# Designing a minibinder against very short patch repair endonuclease

Our target was the very short patch repair endonuclease of Aestuariivirga sp.

Target sequence: MTKKERNKSNDTAKLRSRIMRAVGSKATSCERAVRDCLRPLGLRMRYNVASLPGKPDIVIPSLKFAIFVHGCFWHGHGCKRGARAPKTNAAYWTAKIAGNRARDRRNAAALRRAGWSVISIWECDSGRVRKRKLKALQEQNAGRKVTGLR

Starting binder: SFVKLVERYLIDIAEGARELPPDDFKPFIKDKKKVLKKDFKKALKKVKKPRNKRLLKKFKKQLEEILKIEDKKETLKAVAKMANEMVEELLK

Folding the sequences together gives this model.
């Protein structure tokens, strides 16, 4: 394979990867990483639970944890990615993004009033940040077992 | 390049389908249809090589078909399918 052919193949592979990340491989990768992190706990997990406010992506009923995996732009995250302006019809879409943020807050509040703990994982979260957010759940599970002996 | 333009549309459509409530997806698609016509008209004027013109016209048509899809999950499947076909065409 020539240098030119190798560069073309690399460029097209990167192109596919960026598009597939948008399709949901990054959100799927984040969701999968969450599942992998929690799997050793041996807890039952449910997915895309429509009966709960906001249809959390992952639910752990025994601990009453609800986990959302959000894209940054349309859910209005304050990061650089989420703060970018809509390209067209900006007033309309800015209002819709603000509405999505408000809805996310209402759903989280409703879950918390019902006794649920709520974790939000953003597409911009690093692996370290994601693990830190999930550590609180793991610690509650461990504390629950210790507390249960009391 | 025109490849970056097509990529940007595929990513925007996928992000919209993944993240927007159903009631907001239809207006989003309508806006993308309108902007697509303008953007691709400009891109076709800049592309000189006949092969690249043919590819850009093909990709424009594929994007237009994707923008007719109402179901968000089917939209995502179509974006993924087009991404694979696009790579195959570019490697020829």
């Amino acid at each position: 394979m020539t240098k030119k052919e190798r560069n073309k193949s690399n460029d097209t592979a990167k192109l596919r990867s960026r598009i597939m990340r948008a399709v949901g491989s990054k959100a799927t990768s984040c969701e999968r990483a969450v599942r992998d992190c929690l799997r050793p706990l041996g807890l039952r997990m449910r997915y895309n639970v429509a009966s709960l406010p906001g249809k959390p992506d992952i639910v752990i009923p025994s601990l009453k944890f609800a986990i959302f995996v959000h894209g940054c732009f349309w859910h209005g995250h304050g990061c650089k990615r989420g703060a970018r302006a809509p390209k067209t019809n900006a007033a309309y879409w800015t209002a819709k993004i603000a509405g999505n943020r408000a809805r996310d807050r209402r759903n989280a509040a409703a879950l918390r009033r019902a006794g649920w703990s709520v974790i939000s994982i953003w597409e911009c979260d690093s692996g370290r940040v994601r693990k830190r957010k999930l550590k609180a759940l793991q610690e509650q599970n461990a504390g629950r077992k210790v507390t249960g002996l009391r | 390049s025109f490849v970056k333009l097509v990529e940007r549309y595929l990513i925007d459509i996928a992000e919209g389908a993944r993240e927007l409530p159903p009631d907001d997806f239809k207006p989003f698609i309508k806006d993308k249809k309108k902007v697509l016509k303008k953007d691709f008209k400009k891109a076709l004027k800049k592309v000189k090589k006949p092969r690249n013109k043919r590819l850009l016209k093909k990709f424009k048509k594929q994007l237009e078909e994707i923008l007719k899809i109402e179901d968000k999950k089917e939209t995502l499947k179509a974006v993924a399918k087009m991404a694979n076909e696009m790579v195959e065409e570019l490697l020829k």

Every structure and binding outcome here was predicted by computation, and none was measured.

## 1. E15Y/E19D

Upon E15Y/E19D, the complex was predicted to form about as readily as with the starting binder, which remained our baseline. Both replacements sat in the binder's first helix. Position 15 traded a salt bridge with target R84 for contact with A22. The shorter D19 still touched target W74, but lost G71 and the hydrogen bond to the W74 backbone. Both positions also escaped the negative charge of target E123, which may have offset those losses.

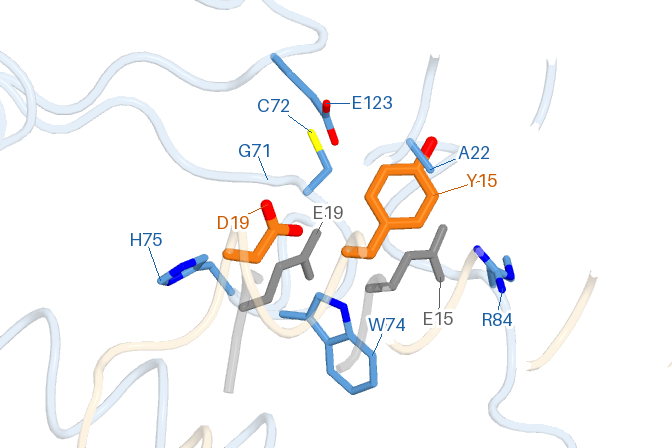
E15Y/E19D near target A22, W74, R84 and E123, with old side chains in gray, new ones in orange and target residues in blue. In every panel, a dashed line is a polar contact in that particular model; the description keeps to bonds found in a majority of the models.

## 2. E19Y/V35Y/V79W

According to the prediction, the E19Y/V35Y/V79W variant bound far worse than the baseline. The model could not place it reliably, so we had no new contacts to read. Previously, V35 in helix 2 had rested against target T88, and V79 in helix 4 against V23. Three large aromatic rings may have been too much for these sites.

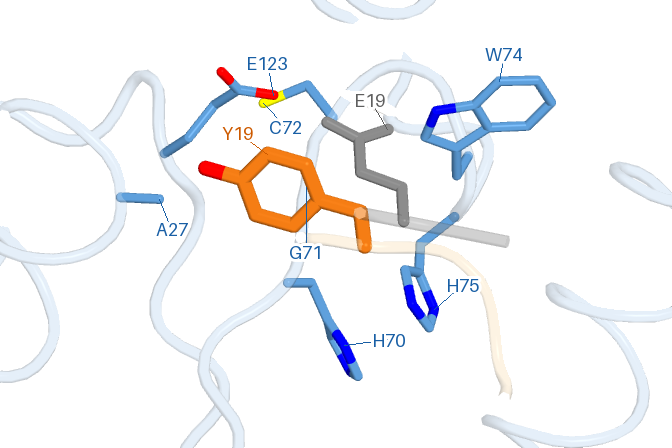
E19Y with target G71, C72, W74 and E123.

## 3. E7D/E19F

With E7D/E19F included, the binder was expected to underperform the baseline. In helix 1, D7 kept the salt bridge to target R18 and contact with L15, but no longer reached I19. F19 lay against target G71 and E123 and left W74, whose backbone a phenyl ring cannot hydrogen-bond. Either loss could have mattered.

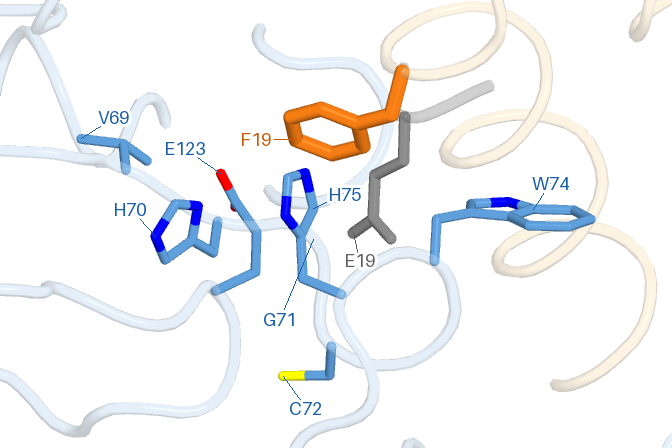
E19F with target G71, W74 and E123.

## 4. D24Q/P27F/K92E

Upon D24Q/P27F/K92E, the modelled complex formed about as readily as before, and the baseline stayed. In helix 2, F27 settled against target N89, Y92 and W93, where proline had only grazed the aromatics. But Q24 gave up the salt bridge to target K96, the terminal E92 lost a backbone hydrogen bond to K8, and binder E19 lost its bond to W74. Gains and losses may have cancelled.

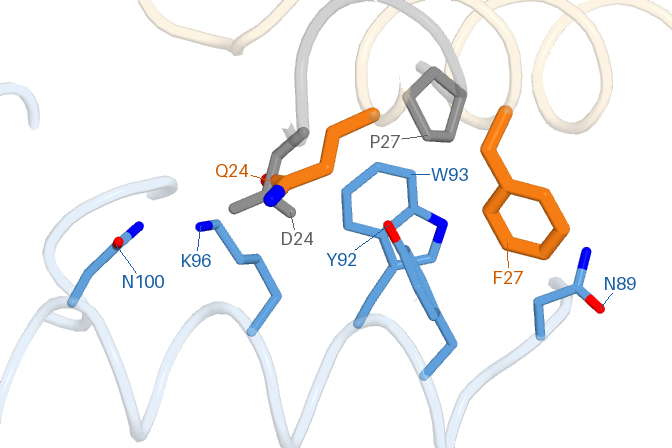
D24Q/P27F with target N89, Y92, W93 and K96.

## 5. P27Q/V35D

According to the prediction, the P27Q/V35D variant bound far better, and it became the baseline. Look at helix 2. Valine 35 had simply touched target T88. Aspartate lay against P86 and K87, and hydrogen-bonded to the backbone of K87 and T88 as well as to the T88 side chain. A short carboxylate suits a loop with exposed backbone amides. Meanwhile, Q27 made fuller contact with target Y92 and W93. The new hydrogen bonds were a tempting explanation, but the two replacements shared the credit.

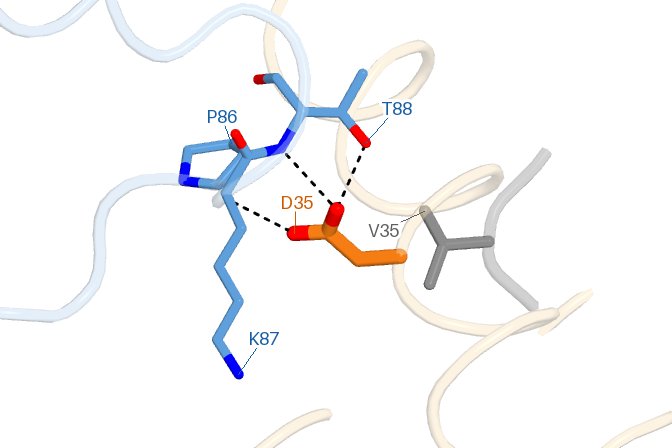
V35D with target P86, K87 and T88.

## 6. E19K/D24E/Q27K

With E19K/D24E/Q27K included, the binder was expected to fall short of the baseline. E24 and K27 largely preserved their contacts around target Y92, W93 and K96. K19 turned an unfavorable charge pairing with target E123 into a salt bridge, which sounds attractive. However, it abandoned G71 and W74, and binder E15 lost its bridge to R84. The new pairing apparently did not cover the cost.

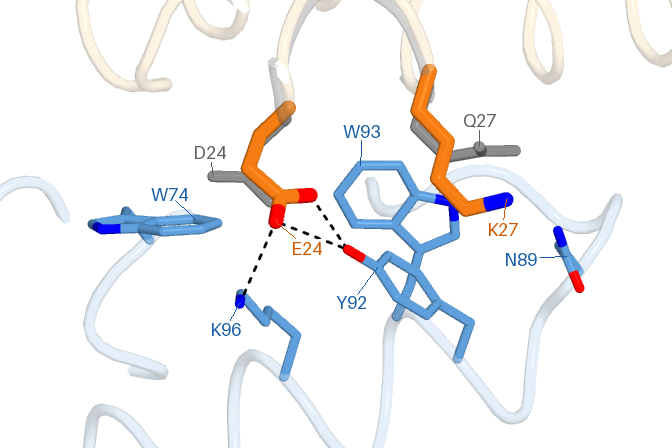
D24E/Q27K with target W74, Y92, W93 and K96.

## 7. V3R/R18L/F28E

Upon V3R/R18L/F28E, the complex was predicted to form far less readily, and no dependable arrangement emerged. V3 had been marginal, but binder R18 in helix 1 had bonded to the target's A22 backbone and to E123. F28 in helix 2 had nestled among target F73, P86 and W93. Removing the arginine's polar links or putting a charge into that hydrophobic patch could each have been costly.

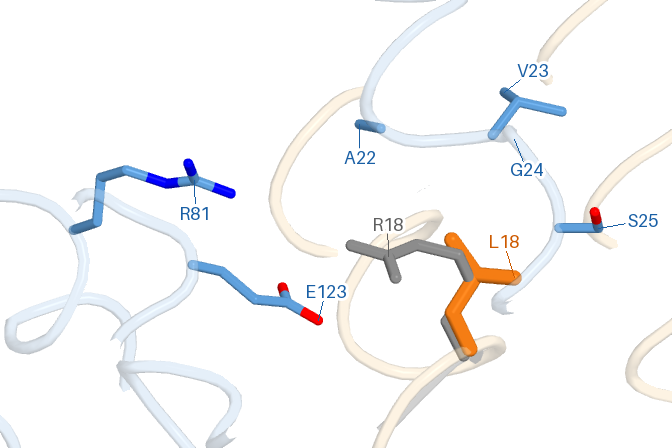
R18L, with the variant laid onto the earlier design's pose, near target A22, R81 and E123.

## 8. K32N/K34E/D35A

According to the prediction, the K32N/K34E/D35A variant bound worse than the baseline. Along helix 2, N32 still touched target P86, and E34 still touched T88. The clearest change was at position 35, where alanine kept only a backbone hydrogen bond to T88. That pointed to the aspartate's side chain as useful, though it did not isolate it.

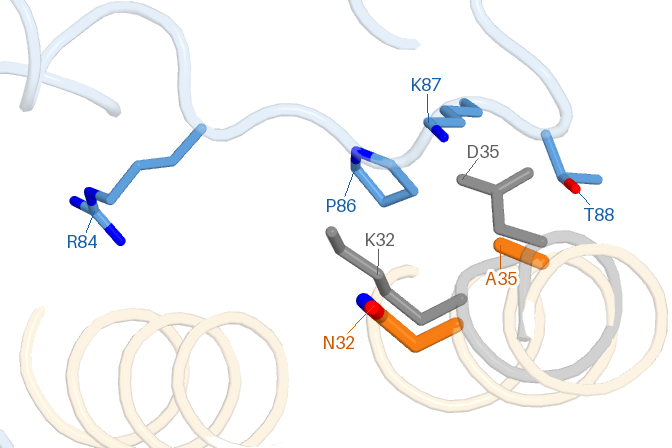
D35A/K32N with target R84, P86, K87 and T88.

## 9. R8L/D31E/K32R

With R8L/D31E/K32R included, the binder was expected to trail the baseline. L8 in helix 1 found target R84, where arginine had made no lasting contact. R32 kept target P86 and added a hydrogen bond to the R84 backbone. But E31, in helix 2, lost the aspartate's hydrogen bonds to target N89 and W93. One extra methylene may have spoiled that geometry.

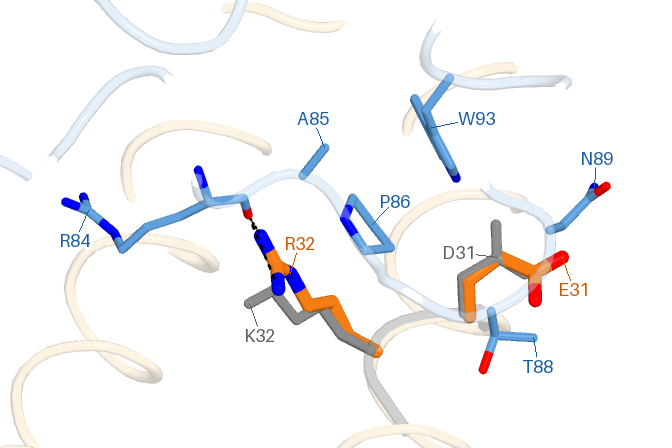
D31E/K32R with target R84, P86, N89 and W93.

## 10. F28N/N84D

Upon F28N/N84D, the modelled complex formed far less readily. In helix 4, D84 turned a hydrogen bond with target R16 into a salt bridge. N28, however, lost target F73 and P86, touching W74 and W93 instead, and binder E19 lost its bond to the W74 backbone. A small polar amide was probably a poor substitute for a ring in this hydrophobic patch.

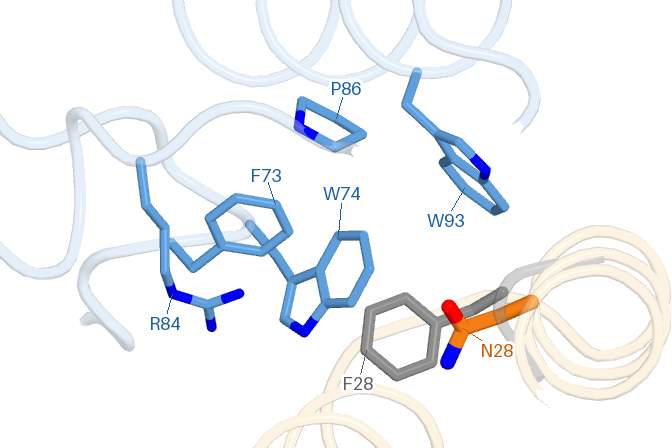
F28N with target F73, W74, P86 and W93.

## 11. E7D/E15P/E19I

According to the prediction, the E7D/E15P/E19I variant bound far worse than the baseline. D7 again lost target I19. P15 touched target A22 and A83 but forfeited salt bridges to R81 and R84, while isoleucine 19 touched W74 without bonding to its backbone. Proline also lacks the amide hydrogen a helix needs, so it may have disturbed helix 1.

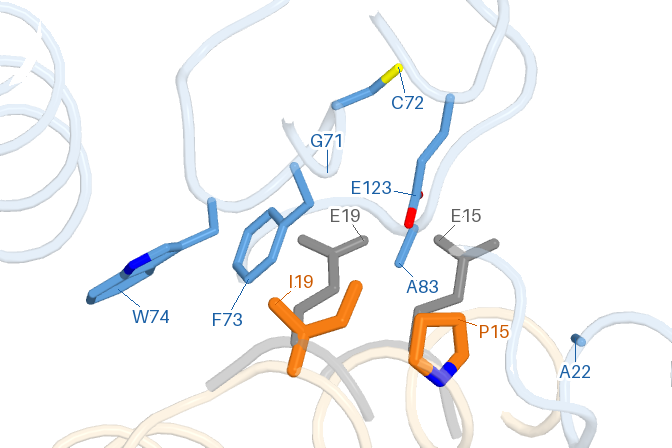
E19I/E15P with target A22, G71, W74 and A83.

## 12. R18Q/L20W/V79Y

With R18Q/L20W/V79Y included, the binder was expected to do worse than the baseline. Q18 bonded to the target backbone at A22 and G24 but lost the bridge to E123. W20, in the loop after helix 1, extended its reach to target W93 and K96. Y79 only brushed target I19 and V23, and helix 1 lost contacts with those same residues. The added bulk may have loosened the fit against this target helix.

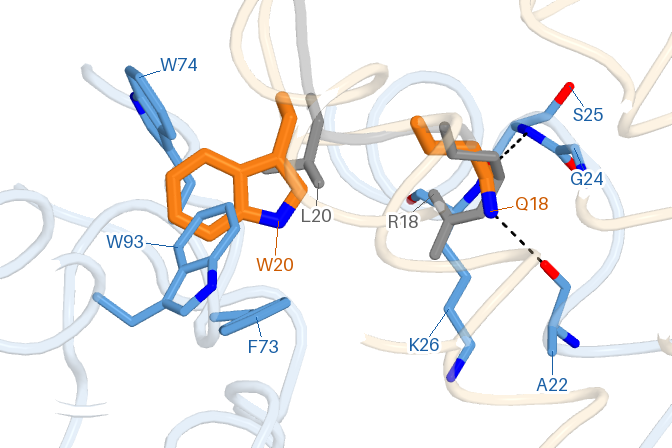
R18Q/L20W with target A22, G24, F73, W74 and W93.

## 13. R8M/E15R

Upon R8M/E15R, the complex was predicted to form about as readily as with the baseline, which we kept. M8 gained contact with target R84. R15 gave up the salt bridges to target R81 and R84 and lay against R81, positive beside positive. You might have expected a penalty. Perhaps the methionine compensated, or those bridges had contributed little.

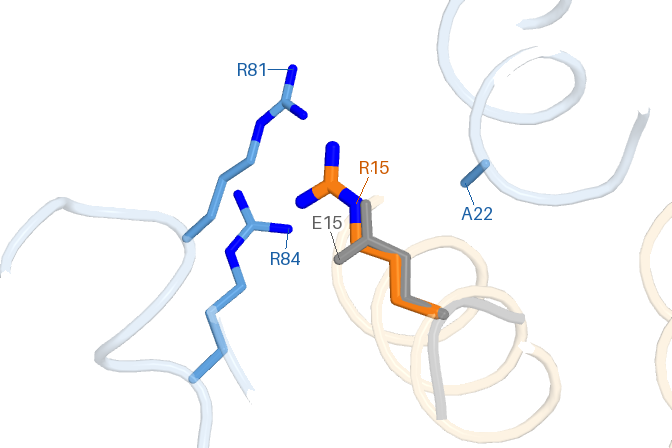
E15R with target A22, R81 and R84.

## 14. R8M/E15R/K32R

According to the prediction, the R8M/E15R/K32R variant bound better, and it became the baseline. M8 and R15 made the same contacts as in design 13, so the comparison singled out K32R. Like lysine, arginine touched target P86, but its guanidinium could reach further, and it added a hydrogen bond to the R84 backbone. Elsewhere, binder R18 shifted its backbone bond from target A22 to V23 and released E123. The bond to R84 plausibly helped, although design 9 had shown that it could not guarantee a gain.

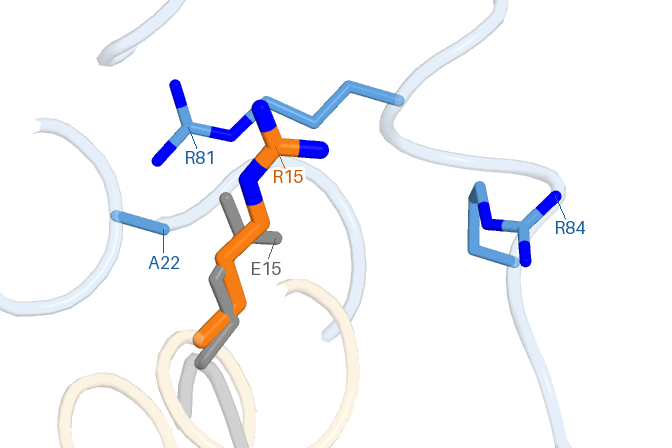
E15R with target A22, R81 and R84.

## 15. I11L/R32E

With I11L/R32E included, the binder was expected to underperform the new baseline. Isoleucine 11 in helix 1 had touched target R18, I19 and A22, whereas leucine kept only I19, a reminder that isomers can fit differently. E32 retained target P86 but lost the R84 backbone bond, consistent with that site wanting a hydrogen-bond donor.

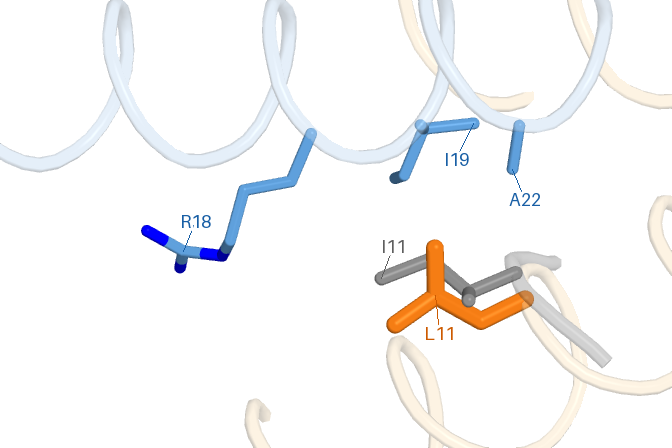
I11L with target R18, I19 and A22.

## 16. F28L/L76E/L90I

Upon F28L/L76E/L90I, the modelled complex formed less readily. L28 retained the phenylalanine's partners, so the clearer losses were in helix 4. E76 left target V23, a nonpolar partner ill suited to a carboxylate. I90 lost target T12 and the backbone hydrogen bond to K8, and only skimmed L15. Helix 1 also lost contacts with target L15 and I19.

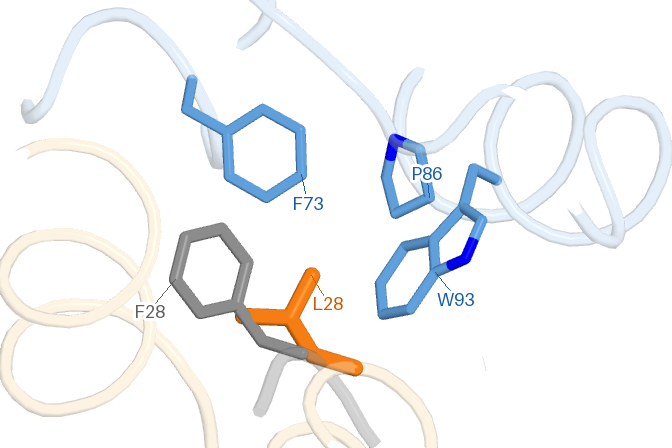
F28L with target F73, P86 and W93.

## 17. E19N/R32A/D35E

According to the prediction, the E19N/R32A/D35E variant bound far worse than the baseline. N19 lost the bonds to the target's F73 and W74 backbone, and A32 made no lasting contact. E35 still bonded to the K87 backbone but no longer to T88. The charge there was unchanged, which suggested that length mattered too, though all three sites had weakened together.

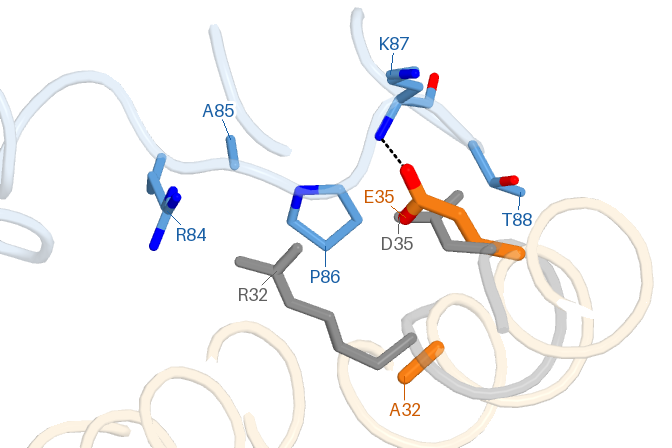
D35E/R32A with target R84, P86, K87 and T88.

## 18. R15W/E19V/D31V

With R15W/E19V/D31V included, the binder was expected to fall far below the baseline. W15 left target R81 for A22 and F73. V19 touched W74 but made no bonds to the target backbone, and V31 lost the hydrogen bonds to N89 and W93. The new hydrophobic contacts apparently could not replace these directional ones.

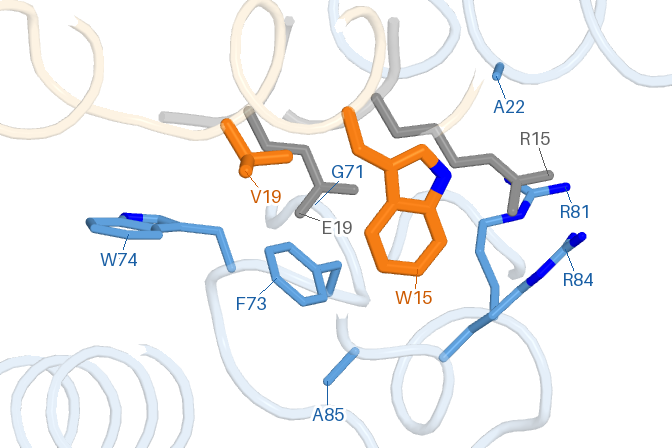
E19V/R15W with target A22, F73, W74 and R81.

## What the predictions favored

The best binder was design 14, carrying R8M/E15R/P27Q/K32R/V35D. It was predicted to bind far better than the starting binder, with a confidently modelled interface.

Final binder: SFVKLVEMYLIDIARGARELPPDDFKQFIKDRKKDLKKDFKKALKKVKKPRNKRLLKKFKKQLEEILKIEDKKETLKAVAKMANEMVEELLK

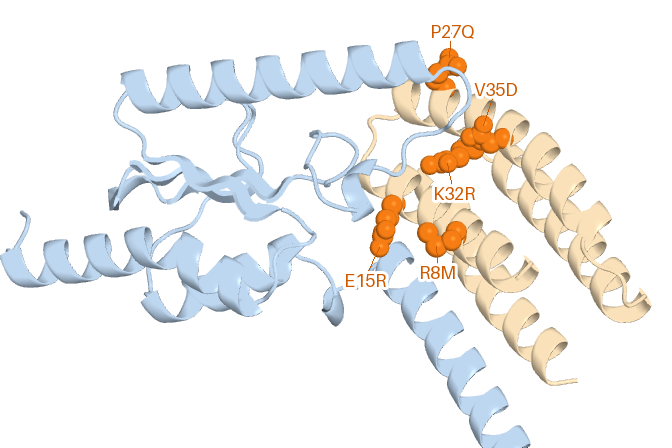
The whole final complex, with the target in pale blue, the binder in pale orange and side chains that differ from the start as orange spheres.

So what did this target want? Most replacements came in groups, so these preferences remain inferences. Along the target loop from R84 to N89, the predictions favored well-placed hydrogen bonds from binder helix 2: short aspartates at 31 and 35, and arginine at 32. Beside them, they favored a hydrophobic residue at 28, with phenylalanine retained against target F73, P86 and W93. Q27 lay against target Y92 and W93.

At binder position 19, near the backbone of target F73 and W74, they favored an acid despite nearby E123. Aspartate was tolerated, but every design with a non-acidic residue there fared worse. Position 15 was more forgiving, accepting glutamate, tyrosine or arginine.

Against the target helix running through T12, L15, I19 and V23, the predictions favored keeping the binder's aliphatic I11, L76, V79 and L90, with the long E7 and R18 supplying polar links. They argued against aromatic bulk at 79, polar residues at 28 or 76, proline within helix 1, lengthening the aspartates at 31 and 35, and trading a snug contact for a salt bridge.